# A nanobody against iron(II) transport protein A

The target was the bacterial iron(II) transport protein A: MREVLPLDKLDEGEKGKVVDIVGGKGFRMRLVQLGIIPGVEVKIAKSAVLGCPLMVEVNNARIALGRGVASRIWVEKIE

The starting nanobody, numbered sequentially along its chain: DVQLQASGGGSVQAGGSLRLSCVASQNISDMQLLGWYRQVPGSQRERVALIVALTILYAGSVEGRFTISRDNAKNSIYLQMNNLKPEDSAVYYCRAYIGRDYWGQGTQVTVSS

The two are predicted to dock like this:
């Protein structure tokens, strides 16, 4: 089953392929600059905890994303 | 919190058409994902068509035959199903996401050969 869900709902170690981003042009462009675009694979390196951002791997780099930002990045889960 | 009411199912012969509707209890313009899934008894619910931001996704088996659309003024999501096949017979469920998933109650589509 290939679930489509927000990035912040993936568990640690899980991967997803970006489907699209919910947001305005400026928000989308900032994510594009981080390499987060449709078709790109993103892996959860560390789940968010209280007061700490979600850590994701994209294009061999680790990026900190706030839960609010991650909740707007929609992915197709890779099993 | 959000209620989804699916309708428009029915029985048709192969090659026929149906239009499914799903009415939401609040503005669908606020929703991050809108879509349709289907389920045959004994199988997992499968994705049929989704709208996510600017992207529309279709299952390969329905591409070119089904069209998902939305009408924000009517708080409604639609699935136009053309050239229906017996393999399309299933209960169809609408899905909406805002903070969490919401699912409609389902509407039965039966396609006879």
């Amino acid at each position: 089953m290939r679930e489509v869900l927000p990035l912040d709902k993936l568990d640690e170690g899980e991967k997803g392929k970006v489907v699209d981003i919910v947001g305005g042009k400026g928000f989308r462009m900032r994510l594009v600059q981080l390499g987060i675009i449709p078709g790109v694979e993103v892996k959860i390196a560390k789940s968010a905890v209280l007061g700490c951002p979600l850590m994701v791997e994209v294009n061999n780099a680790r990026i900190a994303l706030g839960r609010g930002v991650a909740s707007r990045i929609w992915v197709e889960k890779i099993e | 919190d959000v209620q989804l009411q699916a309708s428009g199912g029915g029985s048709v012969q192969a090659g026929g058409s149906l239009r499914l509707s799903c009415v939401a209890s609040q503005n669908i313009s606020d929703m991050q994902l809108l879509g349709w899934y289907r389920q045959v008894p004994g199988s997992q619910r499968e994705r049929v068509a989704l709208i996510v931001a600017l992207t529309i996704l279709y299952a390969g088996s329905v591409e070119g035959r089904f069209t998902i659309s939305r009408d924000n003024a009517k708080n409604s999501i639609y699935l136009q199903m053309n050239n229906l096949k017996p393999e399309d017979s299933a209960v169809y469920y609408c899905r909406a996401y805002i903070g969490r998933d919401y699912w409609g109650q389902g509407t039965q589509v039966t396609v006879s050969s």

All structures and effects on binding described here are computed estimates, untested by experiment.

## The CDR loops and the target's W74

The first mutant carried V52→I/Y97→E. It was predicted to perform worse than the parent, meaning the best design so far, and was set aside. In CDR2, V52 had touched the target's V19 and W74, while in CDR3, Y97 had rested against the target's P6 and W74. Both new side chains kept only W74, and the binder's L33 and R95 lost their contacts with the target's V4. A charged glutamate seems a poor match for such nonpolar neighbors, though either substitution could have been responsible.

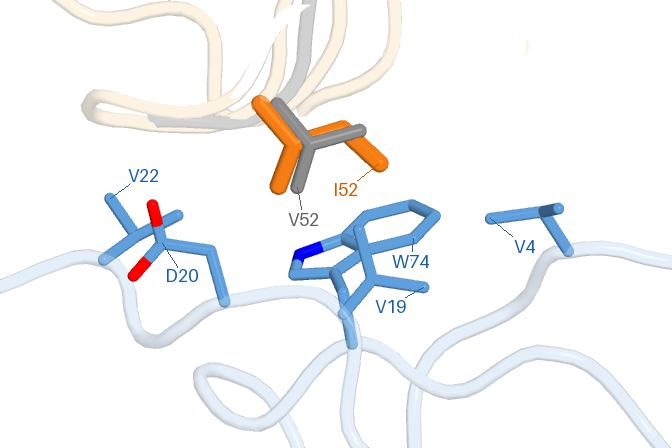
V52→I near the target's V19 and W74, with the old side chain in gray, the new one in orange and target residues in blue. The close-ups each come from a single predicted structure, whose polar contacts are dashed; the text follows the consensus of the predictions, so the two can differ.

With L50→M/Y97→L, the binder was expected to bind far less tightly, so the parent stayed. L50, in CDR2, had lain against the target's V4, and Y97 against P6 and W74. The mutant could not be placed reliably on the target, leaving no new contacts to interpret. Both substitutions were hydrophobic, which suggests that side-chain shape mattered too.

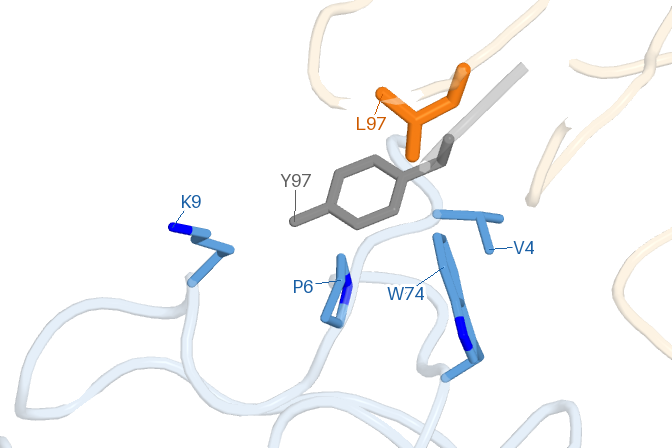
Y97→L with the target's V4, P6, K9 and W74.

M31→F/L34→M, a pair of substitutions in CDR1, outperformed the parent as a predicted binder, and both were carried forward. Neither position touched the target consistently before or after the change, so the contacts did not explain the gain. An effect on the shape of the loop is possible, but it cannot be assigned to either substitution alone.

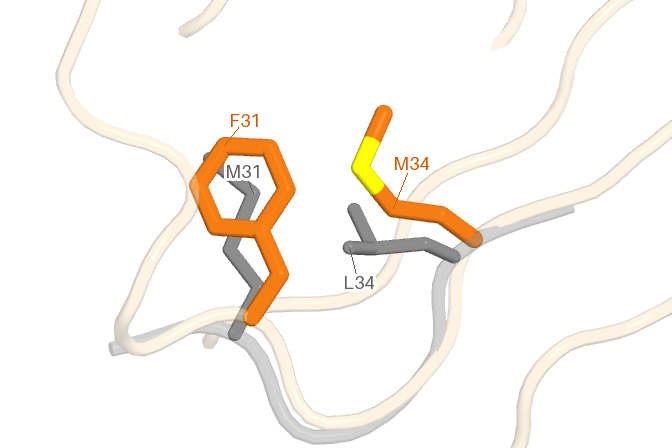
M31→F/L34→M, with no target residue close enough to be drawn.

## Around the target's D20 and V4

L54→F/T55→A, in CDR2, appeared highly detrimental to modeled binding and was dropped. Both positions kept their backbone hydrogen bonds to the target's D20, and F54 added a contact with the target's R28. However, T55 had also hydrogen-bonded to D20 through its side chain and touched the target's V19, and alanine did neither. Losing the threonine hydroxyl was a plausible cost, although the phenylalanine may have contributed.

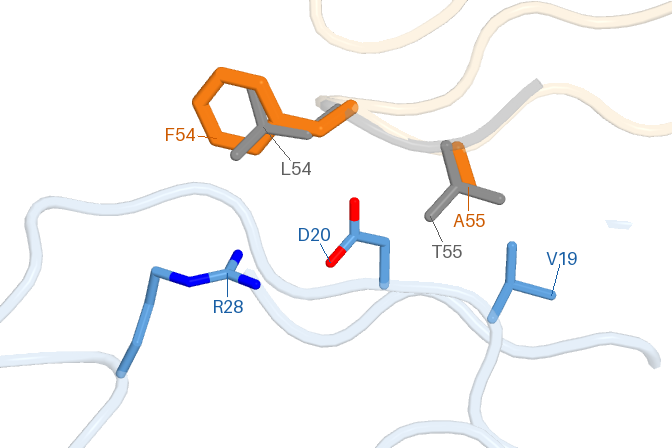
L54→F/T55→A with the target's V19, D20 and R28.

For L33→A, in CDR1, predicted affinity improved, and this mutant became the parent. Leucine had reached the target's V4 and W74, whereas alanine touched only W74. Elsewhere, the binder's L57 picked up V4, and its V52 lost touch with V19. A smaller side chain may have let the binder settle more comfortably against the target, with another leucine covering the valine that L33 had left.

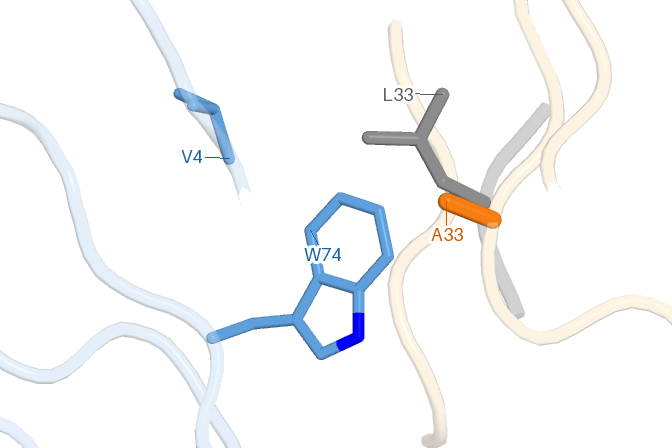
L33→A with the target's V4 and W74.

Next came L54→I. It made essentially no difference to predicted binding, and leucine was kept. Both residues met the target's D20 through a backbone hydrogen bond, and the binder's V52 regained its contact with V19. Since neither side chain made a steady contact of its own, exchanging one aliphatic shape for another probably had little to alter.

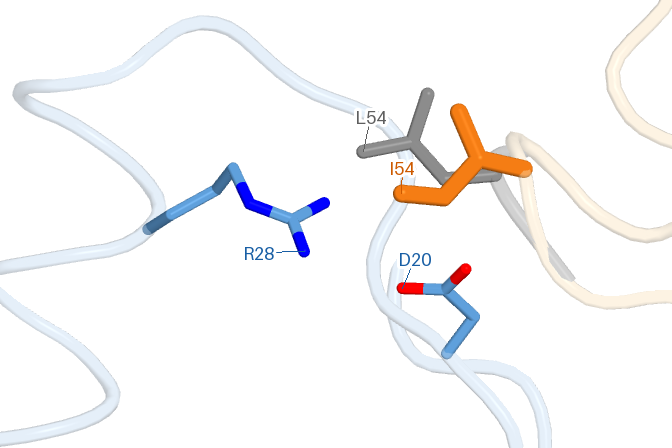
L54→I with the target's D20 and R28.

The A33→F/L57→G mutant performed far worse than the parent in the predictions and was discarded. A33 had sat against the target's W74, and L57, in CDR2, had covered the target's V4 and V19. No dependable bound arrangement emerged for the mutant. It put a large ring where a small residue had been favored and also removed a hydrophobic side chain, and either change could have unsettled the interface.

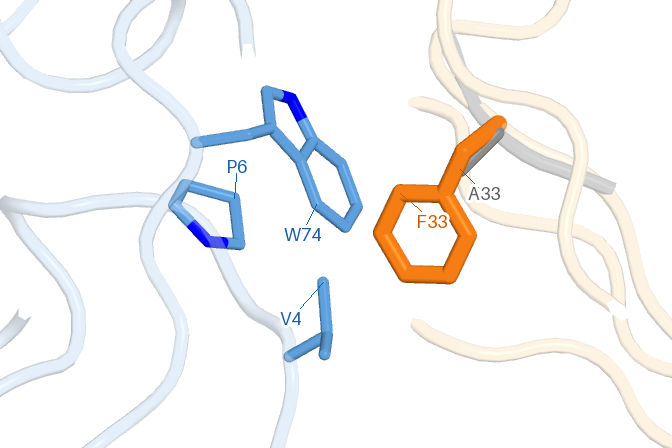
A33→F, with the mutant laid onto the parent's pose, near the target's V4, P6 and W74.

With A33→H/L54→F, binding was expected to be much weaker, and neither substitution was kept. H33 still touched the target's W74, and F54 retained the backbone hydrogen bond to D20. The binder's L57 lost V4, while its R47 gained the target's M1 and its V52 gained V19. These modest shifts did not account for so large a drop. Crowding at position 33 was one possibility, but F54 had now appeared in two unfavorable pairs and could equally have been involved.

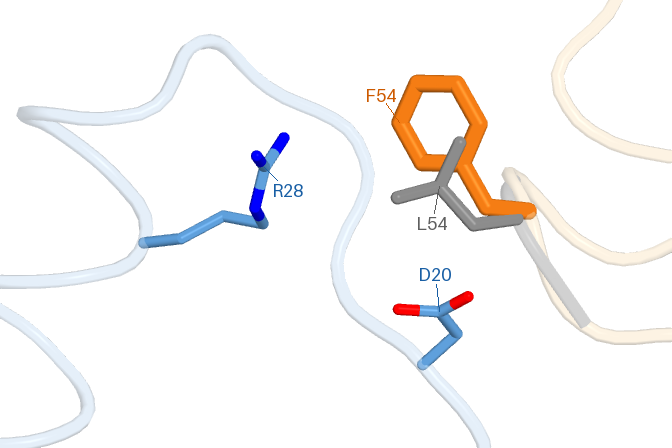
L54→F with the target's D20 and R28.

## Charged residues of the target

Q32→R/L57→W left the parent as the better predicted binder by a wide margin. Q32, in CDR1, had touched the target's V22 and W74 and hydrogen-bonded to the tryptophan. Arginine still touched both, but it lost the hydrogen bond and came up against the target's R72, another positive charge. W57, meanwhile, made no lasting contact where leucine had covered V4 and V19. Charge repulsion and lost hydrophobic contact were both likely costs, and this mutant could not separate them.

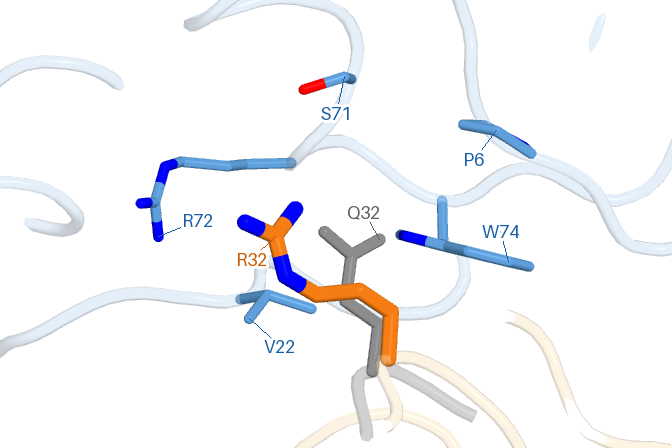
Q32→R with the target's V22, R72 and W74.

L54→R appeared beneficial to modeled binding and joined the parent. Arginine kept the backbone hydrogen bond to the target's D20 and added a salt bridge to the same residue, while the binder's V52 regained V19. R54 also lay against the target's R28, bringing like charges close, but the attraction to D20 apparently outweighed that. The V52 contact had returned with isoleucine too, without benefit, which makes the salt bridge the likelier source of the gain.

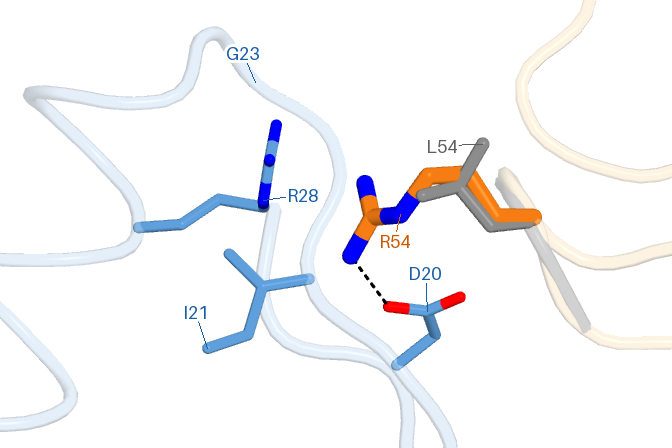
L54→R with the target's D20, I21, G23 and R28.

## CDR3 at the target's P6 and W74

For Y97→M, predicted affinity fell sharply, so tyrosine stayed. Methionine touched the same target residues, P6 and W74, and the only contact lost was a hydrogen bond from the binder's framework residue Q44 to the backbone of the target's M1. The contacts alone thus explained little. A flat, rigid aromatic ring may fit against proline and tryptophan better than a flexible chain does.

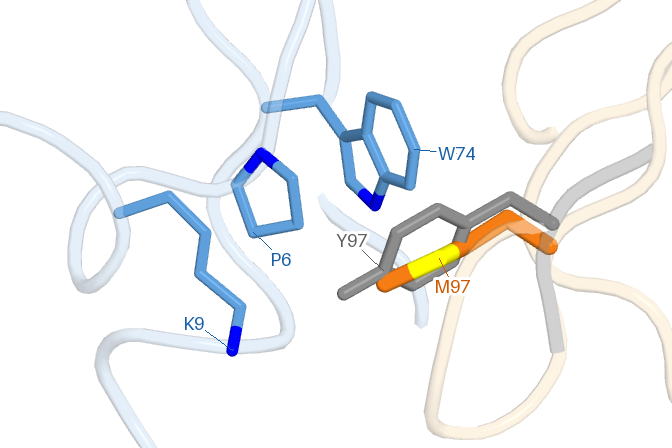
Y97→M with the target's P6, K9 and W74.

Then there was Y97→V. It badly hurt predicted binding and was also dropped. The short valine reached the target's W74 but not P6, and the binder lost the hydrogen bonds from Q32 to W74 and from Q44 to M1. Every mutant that replaced Y97, alone or in a pair, had fared worse, consistent with a preference for the aromatic ring.

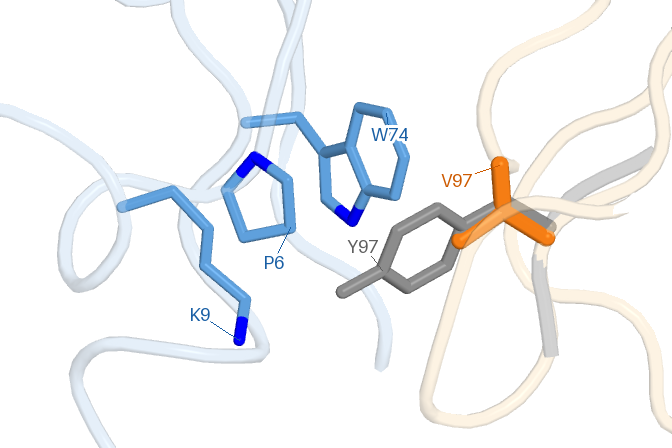
Y97→V with the target's P6, K9 and W74.

## CDR2 and CDR1 along the target's strands

The T55→I mutant was predicted to perform far worse than the parent and was not kept. Isoleucine still touched the target's V19 and D20, but both the side-chain and backbone hydrogen bonds to D20 disappeared. The binder's R54 pressed closer to D20, and its V52 lost V19. Isoleucine is branched like threonine but has no hydroxyl, so the result pointed to a need for that polar group beside the aspartate.

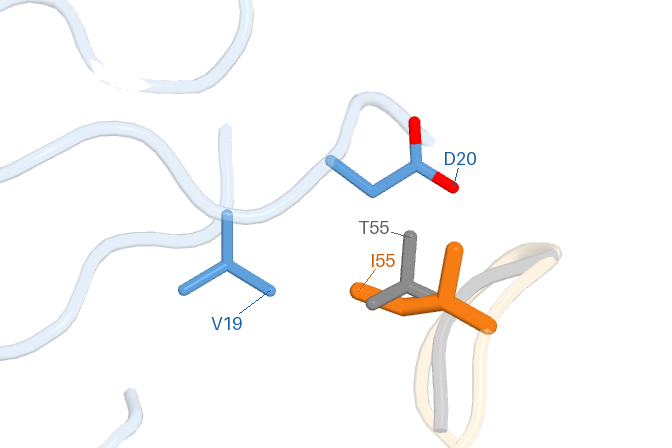
T55→I with the target's V19 and D20.

With A33→P, the binder was expected to bind less tightly, and alanine remained. Proline kept the target's W74 and added V22, while the binder's F31 reached the target's V22 and G23. In exchange, the neighboring Q32 lost its contacts with V22 and W74, including the hydrogen bond. Proline restricts the backbone, and it probably reshaped CDR1 at the glutamine's expense.

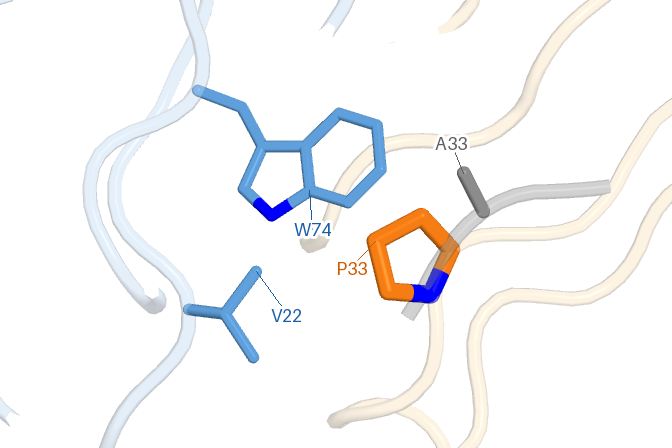
A33→P with the target's V22 and W74.

L57→R was a match-up that the parent won as the better predicted binder. Arginine formed a salt bridge with the target's E76 but gave up leucine's contacts with V4 and V19, and the binder's V52 also lost V19. Unlike R54, this arginine gained its salt bridge by abandoning hydrophobic contacts, apparently a poor trade. The earlier pairs containing G57 and W57 were also consistent with a preference for leucine.

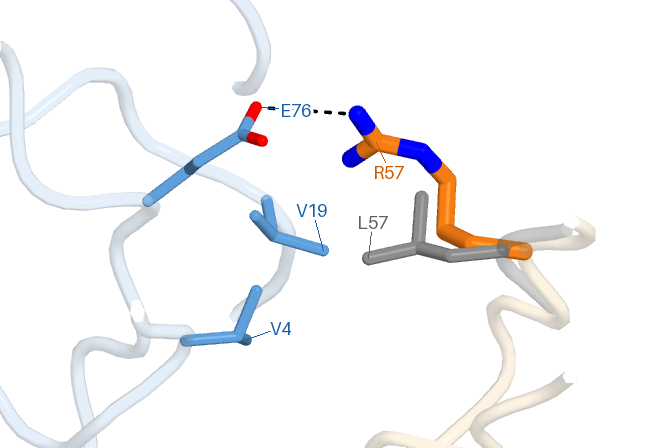
L57→R with the target's V4, V19 and E76.

T55→Y appeared strongly detrimental to modeled binding and was set aside. Tyrosine touched the target's D20 but lost V19 and threonine's hydrogen bonds to the aspartate, and the binder's Q44 lost its bond to M1. Tyrosine has a hydroxyl too, but at the far end of a ring. Together with the alanine and isoleucine mutants, this suggested that the hydroxyl needs to sit close to the backbone.

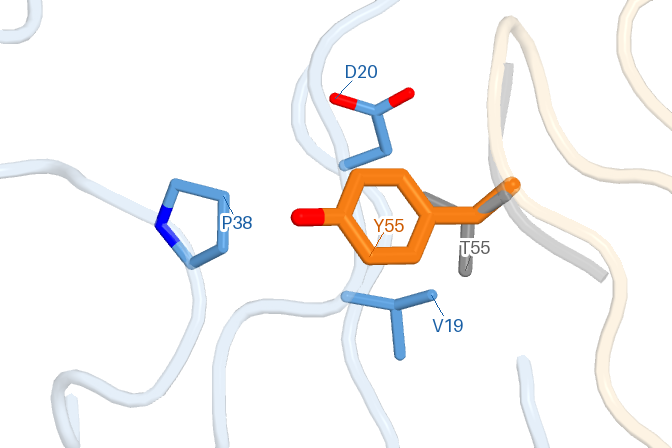
T55→Y with the target's V19, D20 and P38.

## The target's N-terminus

For R95→V, in CDR3, predicted affinity was roughly unchanged, and arginine was retained. R95 had hydrogen-bonded to the backbone of the target's V4. Valine touched the target's M1 instead, as did the binder's L50, Y97 and D101. Meanwhile, the binder's Q44 and R47 lost their hydrogen bonds to the backbone of M1 and R2, and R47 lost V4. The target's N-terminus seemed to rearrange, with new contacts around the methionine offsetting the lost bonds.

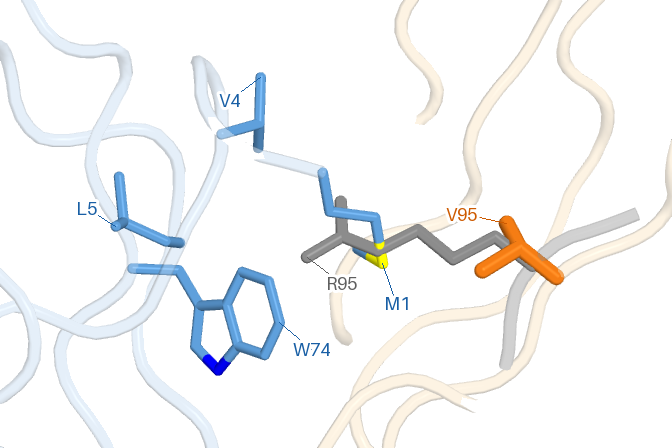
R95→V with the target's M1, V4, L5 and W74.

## The whole interface

The best design carried M31→F/L33→A/L34→M/L54→R. It was predicted to bind far better than the starting nanobody, with a confidently modeled interface.

Its sequence: DVQLQASGGGSVQAGGSLRLSCVASQNISDFQAMGWYRQVPGSQRERVALIVARTILYAGSVEGRFTISRDNAKNSIYLQMNNLKPEDSAVYYCRAYIGRDYWGQGTQVTVSS

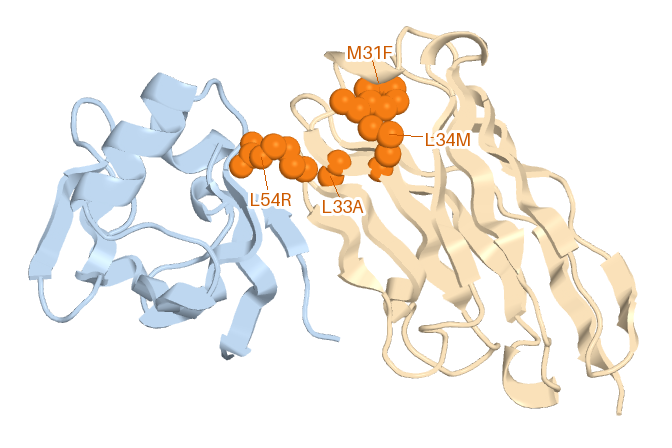
The final complex, with the target in pale blue, the binder in pale orange and the side chains that differ from the start as orange spheres.

The predictions favor a binder that covers the target's nonpolar V4, P6, V19, V22 and W74 with closely fitting side chains. On the binder, that means aromatic Y97 against P6 and W74, small A33 beside W74, and aliphatic L57 across V4 and V19. L50, V52 and A53 complete this surface and Q32 adds a hydrogen bond to W74, though none of these was tested alone. F31 and M34 helped as a pair, for reasons the contacts left open.

At the target's D20, the predictions favor a short hydroxyl side chain, T55, next to a positive one, R54. The binder's Q44, R47 and R95 hold the target's N-terminal backbone, and R47 also pairs with the target's E76, although position 95 tolerated valine.

The models argue against replacing Y97 with a nonaromatic residue, replacing T55, putting proline at position 33, or trading L57 for a salt bridge. Bulky rings at binder positions 33, 54 and 57, and a positive charge at 32 facing the target's R72, also look best avoided, though that evidence came only from paired substitutions.